The target is the POTRA domain of cell division protein FtsQ from Xanthomonas campestris pv. campestris: WPLARLRVSGDFKRVPAEELRAVVLPYARSGFFAVKLQDAQDAIARLPWVESAQVRKRWPDVLEVHVVEH

The starting binder is a nanobody: QVQLQESGGGLVQAGGSLRLSCAASGSTDGIYEMGWYRQAPGKQRELVAAIRSNGRIKYANSVKGRFTISRDNAANTVYLQMNSLKPEDTAVYYCNVVQRINPNEMVFYWGQGTQVTVSS

A model of the two together, with the target as the first chain:
Amino acid sequence: WPLARLRVSGDFKRVPAEELRAVVLPYARSGFFAVKLQDAQDAIARLPWVESAQVRKRWPDVLEVHVVEH
Amino acid sequence: QVQLQESGGGLVQAGGSLRLSCAASGSTDGIYEMGWYRQAPGKQRELVAAIRSNGRIKYANSVKGRFTISRDNAANTVYLQMNSLKPEDTAVYYCNVVQRINPNEMVFYWGQGTQVTVSS
Repeated sequence: WPLARLRVSGDFKRVPAEELRAVVLPYARSGFFAVKLQDAQDAIARLPWVESAQVRKRWPDVLEVHVVEH
Repeated sequence: QVQLQESGGGLVQAGGSLRLSCAASGSTDGIYEMGWYRQAPGKQRELVAAIRSNGRIKYANSVKGRFTISRDNAANTVYLQMNSLKPEDTAVYYCNVVQRINPNEMVFYWGQGTQVTVSS
């Protein structure tokens, strides 16, 4: 089942939203059942300004990402 | 949330033209980028063209000079005029919309895709 939406929340004070999209887009191209949530979460957490990241999926077609900045 | 309606795909002979359109409806406040991606069989989805609310336009190098993106802000509709089509342009074309809900939240939307087939 294709993912049609990527919902990103956070403060966006330091991390540009375009950079978050670029990091998450490869994982959002996966189908709802195939998406590797932990890999996406780890990739976001490696960004310099990110303290933590939480990645979830919401049926039927949403990937949700919440980012906490330092 | 935003709903997307794509149209304009089809079969066309090489050298021909097609015009894609994508209308955004629903809660459309905060849309600041609209554009098109495409995916050919066995390849990655790639950016074709995007237009931002500040007027900035971006094209893939492979389509520069042949494709033109435009936007009707009143209708929240983006168009892709595709001229001088080549068989390598054959792909499913996906409308893409970026919406900033508030300073803390963004949503990226993709349409269902429309097939473009260019015969030699």

Numbering is sequential along each chain. The nanobody's CDR3 runs alongside a target strand, with binder residues 104, 106, 108 and framework Trp110 making backbone hydrogen bonds to FtsQ Gly10, Val8, Leu6 and Ala4. That strand presents Arg5 and Arg7, and a neighbouring target helix presents Glu18 and Arg21. All structures and outcomes are computed, not measured. Each trial mutates the parent, the best design so far.

Trial 1. Val107 in CDR3 rests against FtsQ Arg7. What does V107N do?

Prediction: Expected binding is about the same, and the parent stays. Asn107 only grazes target Arg5, Leu6 and Arg7, while binder Arg52 gains a salt bridge to target Glu18, possibly compensating.

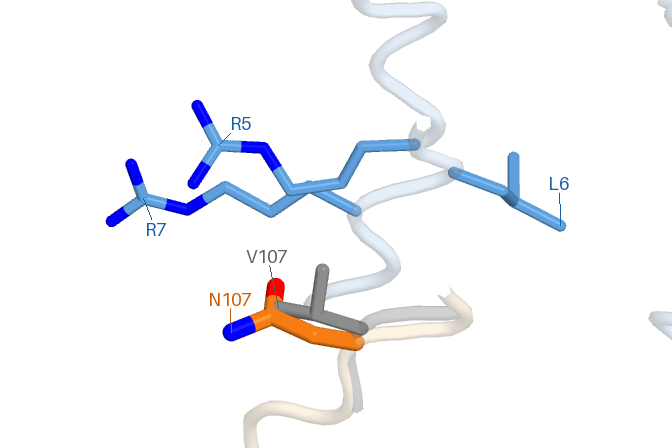
V107N beside target Arg5, Leu6 and Arg7, with the old side chain gray, the new one orange and target residues blue. Each close-up shows one of several predicted models, with close polar atoms joined by dashes; a bond that most other predictions lack is treated as absent in the text.

Trial 2. Ile57 in CDR2 has no lasting target contact. Does I57T matter?

Prediction: The variant is a comparable predicted binder and is not kept. Threonine also makes no stable contact, which probably explains the tolerance.

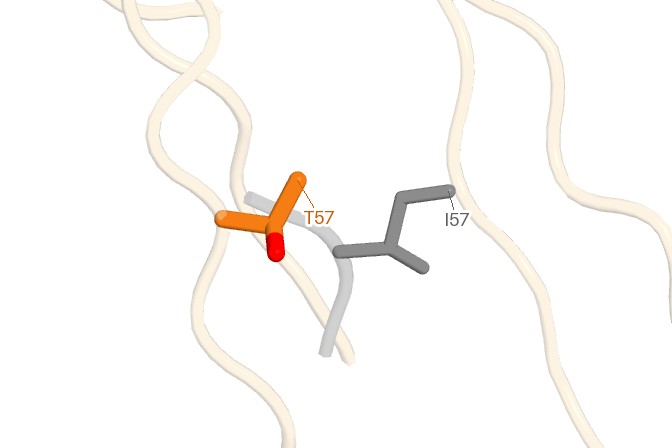
I57T, with no target residue near enough to draw.

Trial 3. Tyr32 in CDR1 brushes FtsQ Glu18, and Phe108 in CDR3 lies against FtsQ Leu6, Val8 and Arg21. What follows from Y32L/F108R?

Prediction: This is a far poorer predicted binder, with no reliable placement on the target. Arg108 may be repelled by target Arg21, though the two mutations are not separated.

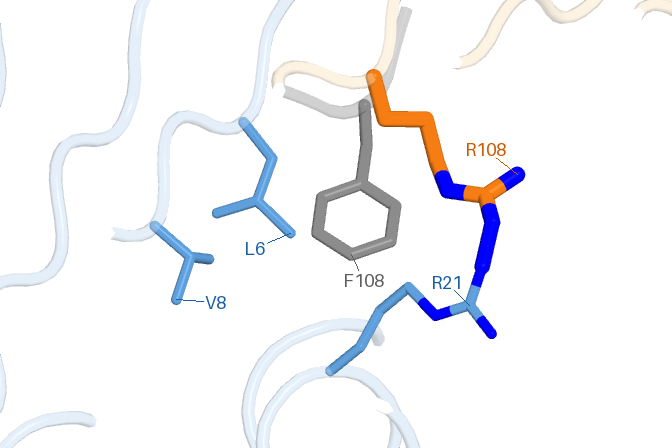
F108R with target Leu6, Val8 and Arg21.

Trial 4. Binder Phe108 also pairs its backbone with FtsQ Leu6. How does F108P fare?

Prediction: It is expected to be a much weaker binder, and its pose is uncertain. Proline lacks an amide hydrogen and constrains the backbone, so it probably breaks the strand pairing.

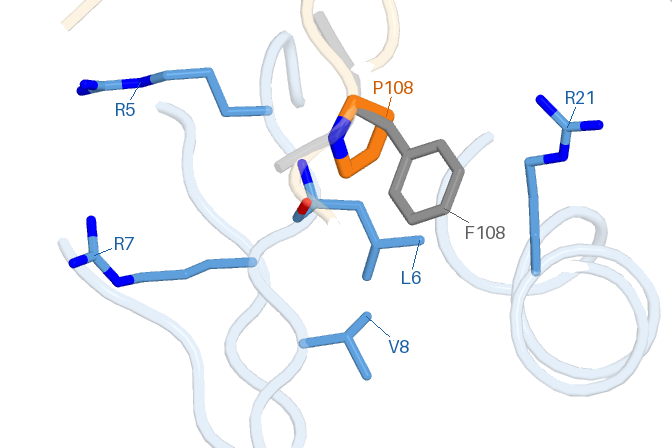
F108P laid onto the parent's pose, with target Arg5 through Val8 and Arg21.

Trial 5. In CDR3, Val98 just reaches FtsQ Arg21 and Val107 leans on FtsQ Arg7. What comes of V98H/V107I?

Prediction: The pair gives a better predicted binder and becomes the parent. His98 lies against target Arg21 and hydrogen-bonds to it, while binder Glu33 loses its salt bridge there. Ile107 keeps the contact with target Arg7. The new hydrogen bond or the larger nonpolar side chain could be responsible.

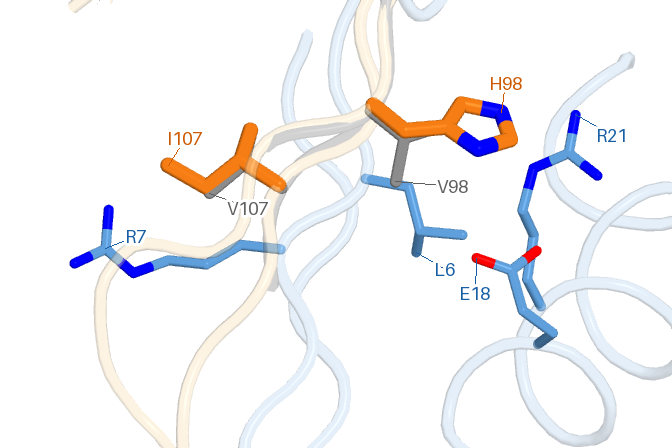
V98H/V107I with target Leu6, Arg7, Glu18 and Arg21.

Trial 6. Met106 in CDR3 pairs with FtsQ Val8 and touches its Ala17, while binder Phe108 pairs with FtsQ Leu6. What about M106E/F108H?

Prediction: Predicted binding is roughly unchanged, so the parent stays. The pose differs, however: Glu106 pairs with target Leu6 and Val8 and forms a salt bridge with Arg7, while His108 pairs with target Val8 and Gly10. This says little about either residue in the original arrangement.

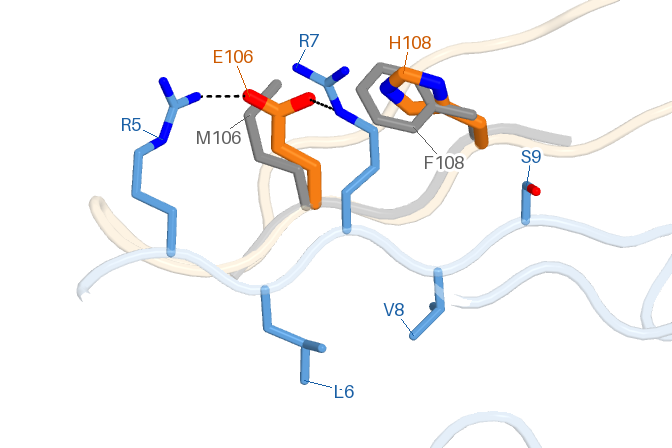
M106E/F108H with target Arg5 through Ser9, the parent laid onto the new pose.

Trial 7. Lys58 in CDR2 makes no consistent contact with FtsQ. What is the effect of K58N?

Prediction: The variant is expected to be a stronger binder and is carried forward. Asn58 makes no consistent contact either, but binder Trp110 gains contacts with target Leu3 and Ala28, including a hydrogen bond to the Leu3 backbone. Nothing at position 58 itself explains the gain.

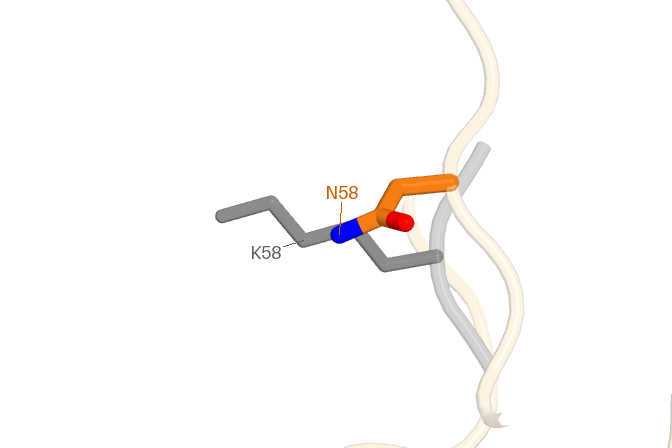
K58N, with no target residue within drawing range.

Trial 8. Binder Phe108 now touches FtsQ Leu6, Val8, Ala17, Glu18 and Arg21, and its CDR3 neighbour Tyr109 rests on FtsQ Arg5. How does F108Y/Y109F compare?

Prediction: It is a much poorer predicted binder. Tyr108 keeps its backbone pairing but loses target Ala17 and Glu18, Phe109 stays on target Arg5, and binder Trp110 loses target Leu3 and Arg5. An added hydroxyl may fit badly at 108, or the removed one may matter at 109.

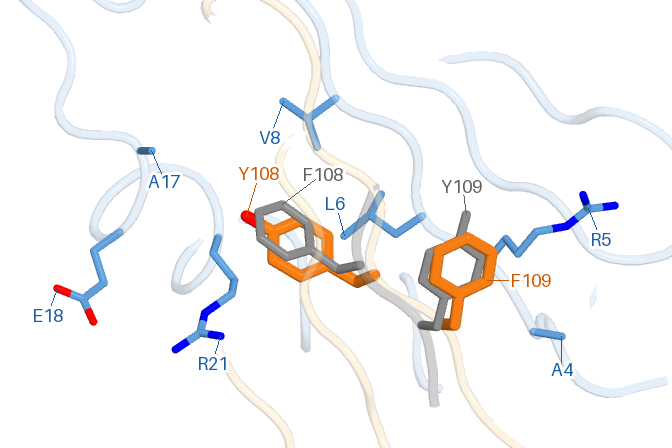
F108Y/Y109F with target residues including Arg5, Leu6, Val8 and Arg21.

Trial 9. Glu105 in CDR3 forms a salt bridge with FtsQ Arg7. What happens with E105R?

Prediction: A much weaker binder is expected, and no dependable pose emerges. Placing a positive charge beside target Arg7 probably turns attraction into repulsion.

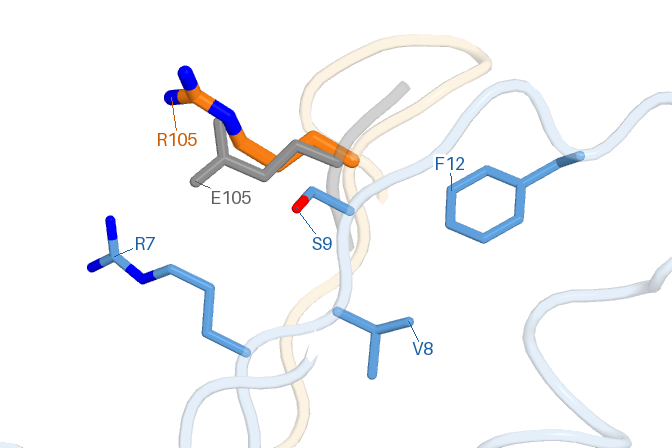
E105R laid onto the parent's pose, with target Arg7, Val8, Ser9 and Phe12.

Trial 10. The ring of binder Phe108 lies between the target's strand, at Leu6 and Val8, and its helix, around Arg21. What does F108D do?

Prediction: The result is a far better predicted binder and the new parent. Asp108 keeps the backbone bond to target Leu6 and forms a salt bridge with target Arg21. That arginine also regains a salt bridge from binder Glu33 and a hydrogen bond with binder His98. Pairing its charge appears to be worth more than the lost aromatic packing.

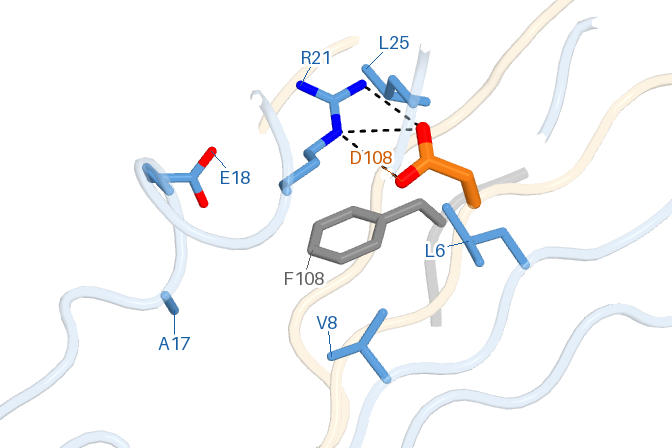
F108D with target Leu6, Val8, Ala17, Glu18, Arg21 and Leu25.

Trial 11. Binder Glu105 still pairs its charge with FtsQ Arg7. What does shortening it with E105D do?

Prediction: The variant is expected to be a weaker binder. Asp105 retains the salt bridge, so the contacts do not explain the loss. Aspartate's lower preference for strands might contribute here.

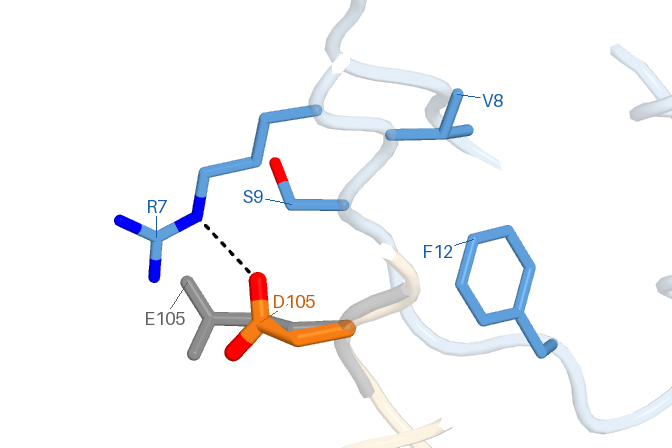
E105D with target Arg7, Val8, Ser9 and Phe12.

Trial 12. Binder Tyr32 skims FtsQ Glu18, and binder His98 hydrogen-bonds to FtsQ Glu18 and Arg21. How does Y32M/H98V fare?

Prediction: It is a similar predicted binder and is not adopted. Met32 rests on target Glu18 and Val98 on target Arg21. The histidine's hydrogen bonds seem dispensable in this setting, although the methionine could mask their loss.

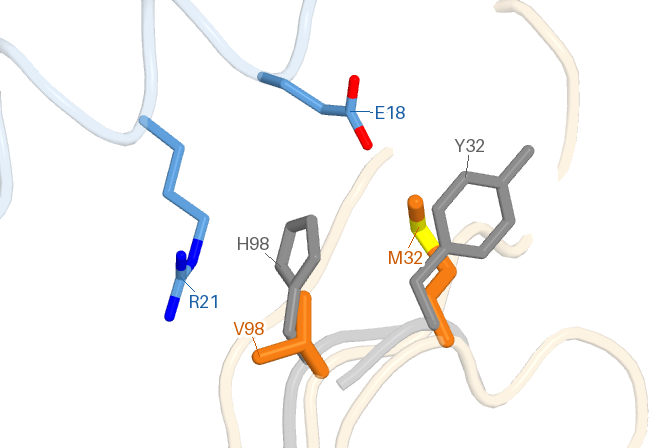
Y32M/H98V with target Glu18 and Arg21.

Trial 13. In CDR3, Arg100 lightly contacts FtsQ Phe12 and Ala17, and Pro103 brushes FtsQ Gly10, Asp11 and Phe12. What results from R100M/P103L?

Prediction: This is a far poorer predicted binder that cannot be placed with confidence. Such light contacts hardly explain the drop, so one or both original residues may hold the loop in shape.

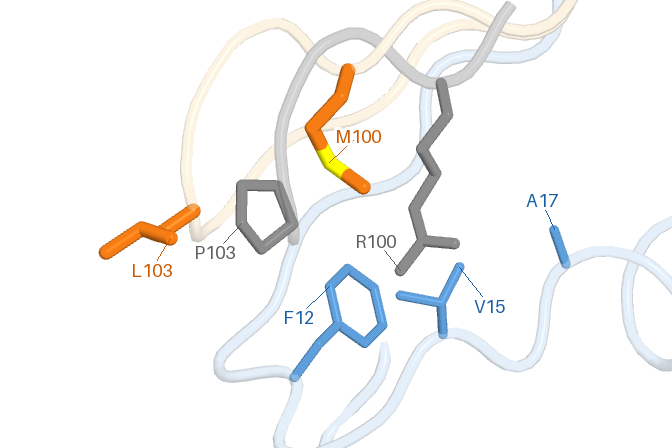
R100M/P103L with target Phe12, Val15 and Ala17.

Trial 14. Asn104 in CDR3 bonds to the FtsQ Gly10 backbone through both main chain and side chain, and binder Ile107 lies against FtsQ Arg5 and Arg7. What about N104L/I107P?

Prediction: The variant is expected to be a much weaker binder, with no trustworthy pose. Leucine cannot make the side-chain hydrogen bond and proline may distort the paired strand. Either could be the cause.

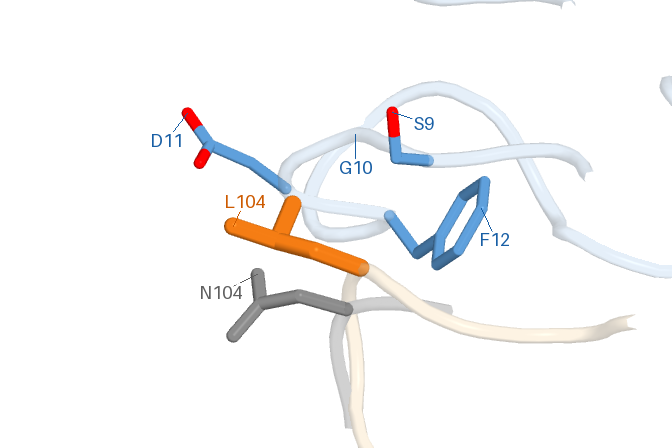
N104L laid onto the parent's pose, with target Ser9, Gly10, Asp11 and Phe12.

Trial 15. Gly30 in CDR1 has no persistent target contact. Does G30N change anything?

Prediction: Expected binding stays about level, and the parent is retained. Asn30 does not engage FtsQ either, which is probably why it matters so little.

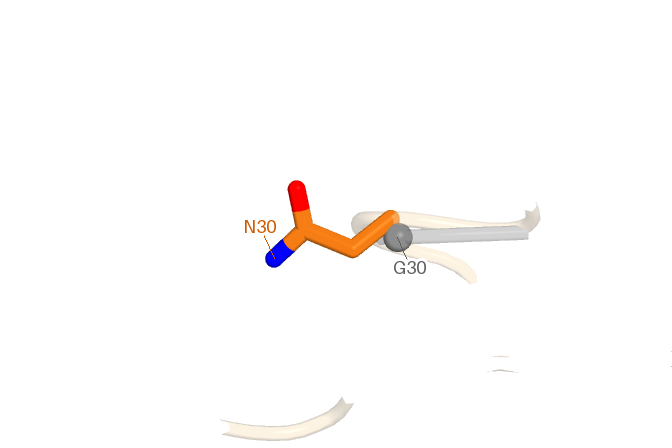
G30N, with no target residue close enough to show.

Trial 16. In CDR3, Asn96 grazes FtsQ Arg21, with which binder Asp108 forms its salt bridge. What follows from N96K/D108A?

Prediction: The pair makes a much poorer predicted binder, without a reliable pose. Removing an acid and adding a base near target Arg21 could both be unfavorable, and their shares are unknown.

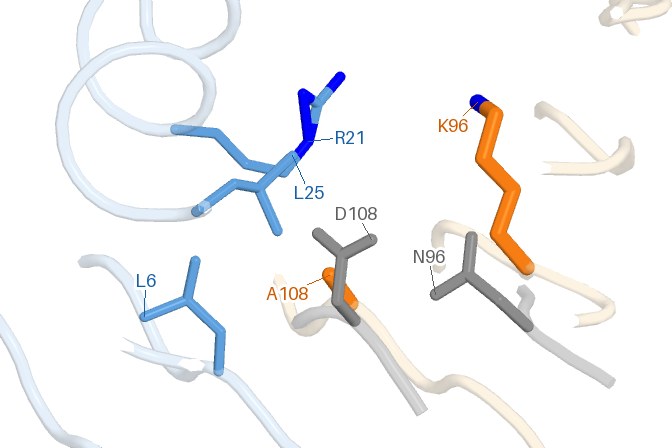
N96K/D108A with target Leu6, Arg21 and Leu25.

Trial 17. E105Q neutralizes the binder glutamate that bridges to FtsQ Arg7. How does it compare?

Prediction: It is about as good a predicted binder as the parent, which stays. Gln105 only brushes target Arg7, Val8, Ser9 and Phe12. The salt bridge thus seems optional, suggesting that arginine here suffers from its charge and aspartate from its shape.

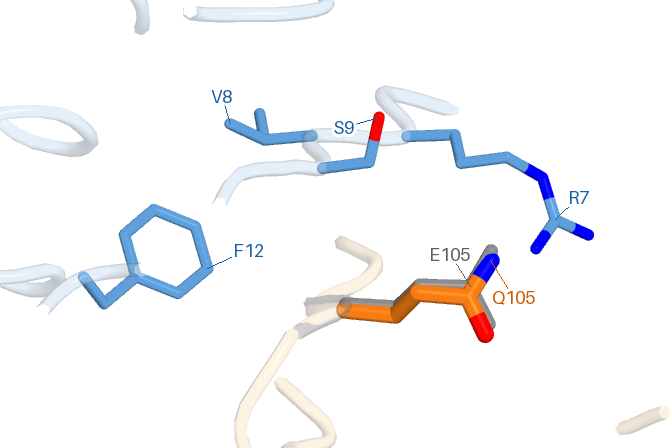
E105Q with target Arg7, Val8, Ser9 and Phe12.

Trial 18. Binder Asp108 bridges to FtsQ Arg21, and binder Tyr109 leans on FtsQ Arg5. What does D108T/Y109S do?

Prediction: A far weaker binder is expected. Thr108 keeps the backbone bond to target Leu6 but has no salt bridge, and Ser109 replaces ring packing with a hydrogen bond to target Arg5. Losing the charge is a plausible cause, though losing the ring may also count.

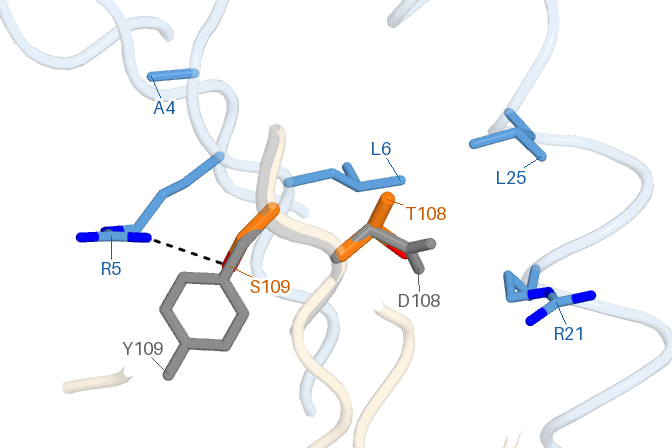
D108T/Y109S with target Ala4, Arg5, Leu6, Arg21 and Leu25.

Trial 19. Binder Asn104 hydrogen-bonds to the backbone of FtsQ Gly10. What is the effect of N104H?

Prediction: Predicted binding is essentially unchanged, and the mutation is not kept. His104 preserves the bonds to target Gly10 and adds packing and a hydrogen bond at target Asp11. Another polar side chain can apparently do the same job.

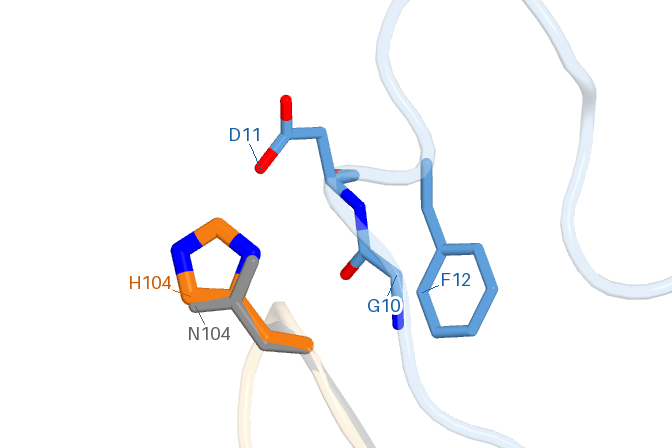
N104H with target Gly10, Asp11 and Phe12.

The best design comes from trial 10, carries K58N/V98H/V107I/F108D and is a far better predicted binder than the start: QVQLQESGGGLVQAGGSLRLSCAASGSTDGIYEMGWYRQAPGKQRELVAAIRSNGRINYANSVKGRFTISRDNAANTVYLQMNSLKPEDTAVYYCNVHQRINPNEMIDYWGQGTQVTVSS

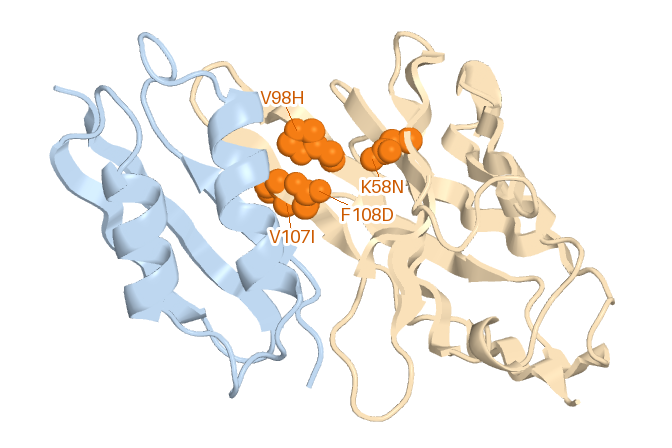
The final complex, with the target pale blue, the binder pale orange and the mutated side chains as orange spheres.

The predictions favor a binder that pairs with the FtsQ strand through the backbones of residues 104, 106, 108 and 110. In the confidently modelled final interface, binder Met106 and Trp110 supply nonpolar bulk, the first against target Val8, Phe12 and Leu20 and the second against target Leu6 and Leu25. Binder Ile107 and Tyr109 together cover target Arg5 and Arg7.

The clearest preference is for aspartate at binder position 108, where it joins Glu33 and His98 around target Arg21. Binder position 105 accepts glutamate or glutamine, and 104 accepts asparagine or histidine. Asparagine is favored over lysine at 58 for reasons that remain unclear.

The predictions disfavor proline in the binder's paired strand and arginine or aspartate at 105. Double mutations also caution against adding positive charge near target Arg21, or replacing binder Arg100 and Pro103 together.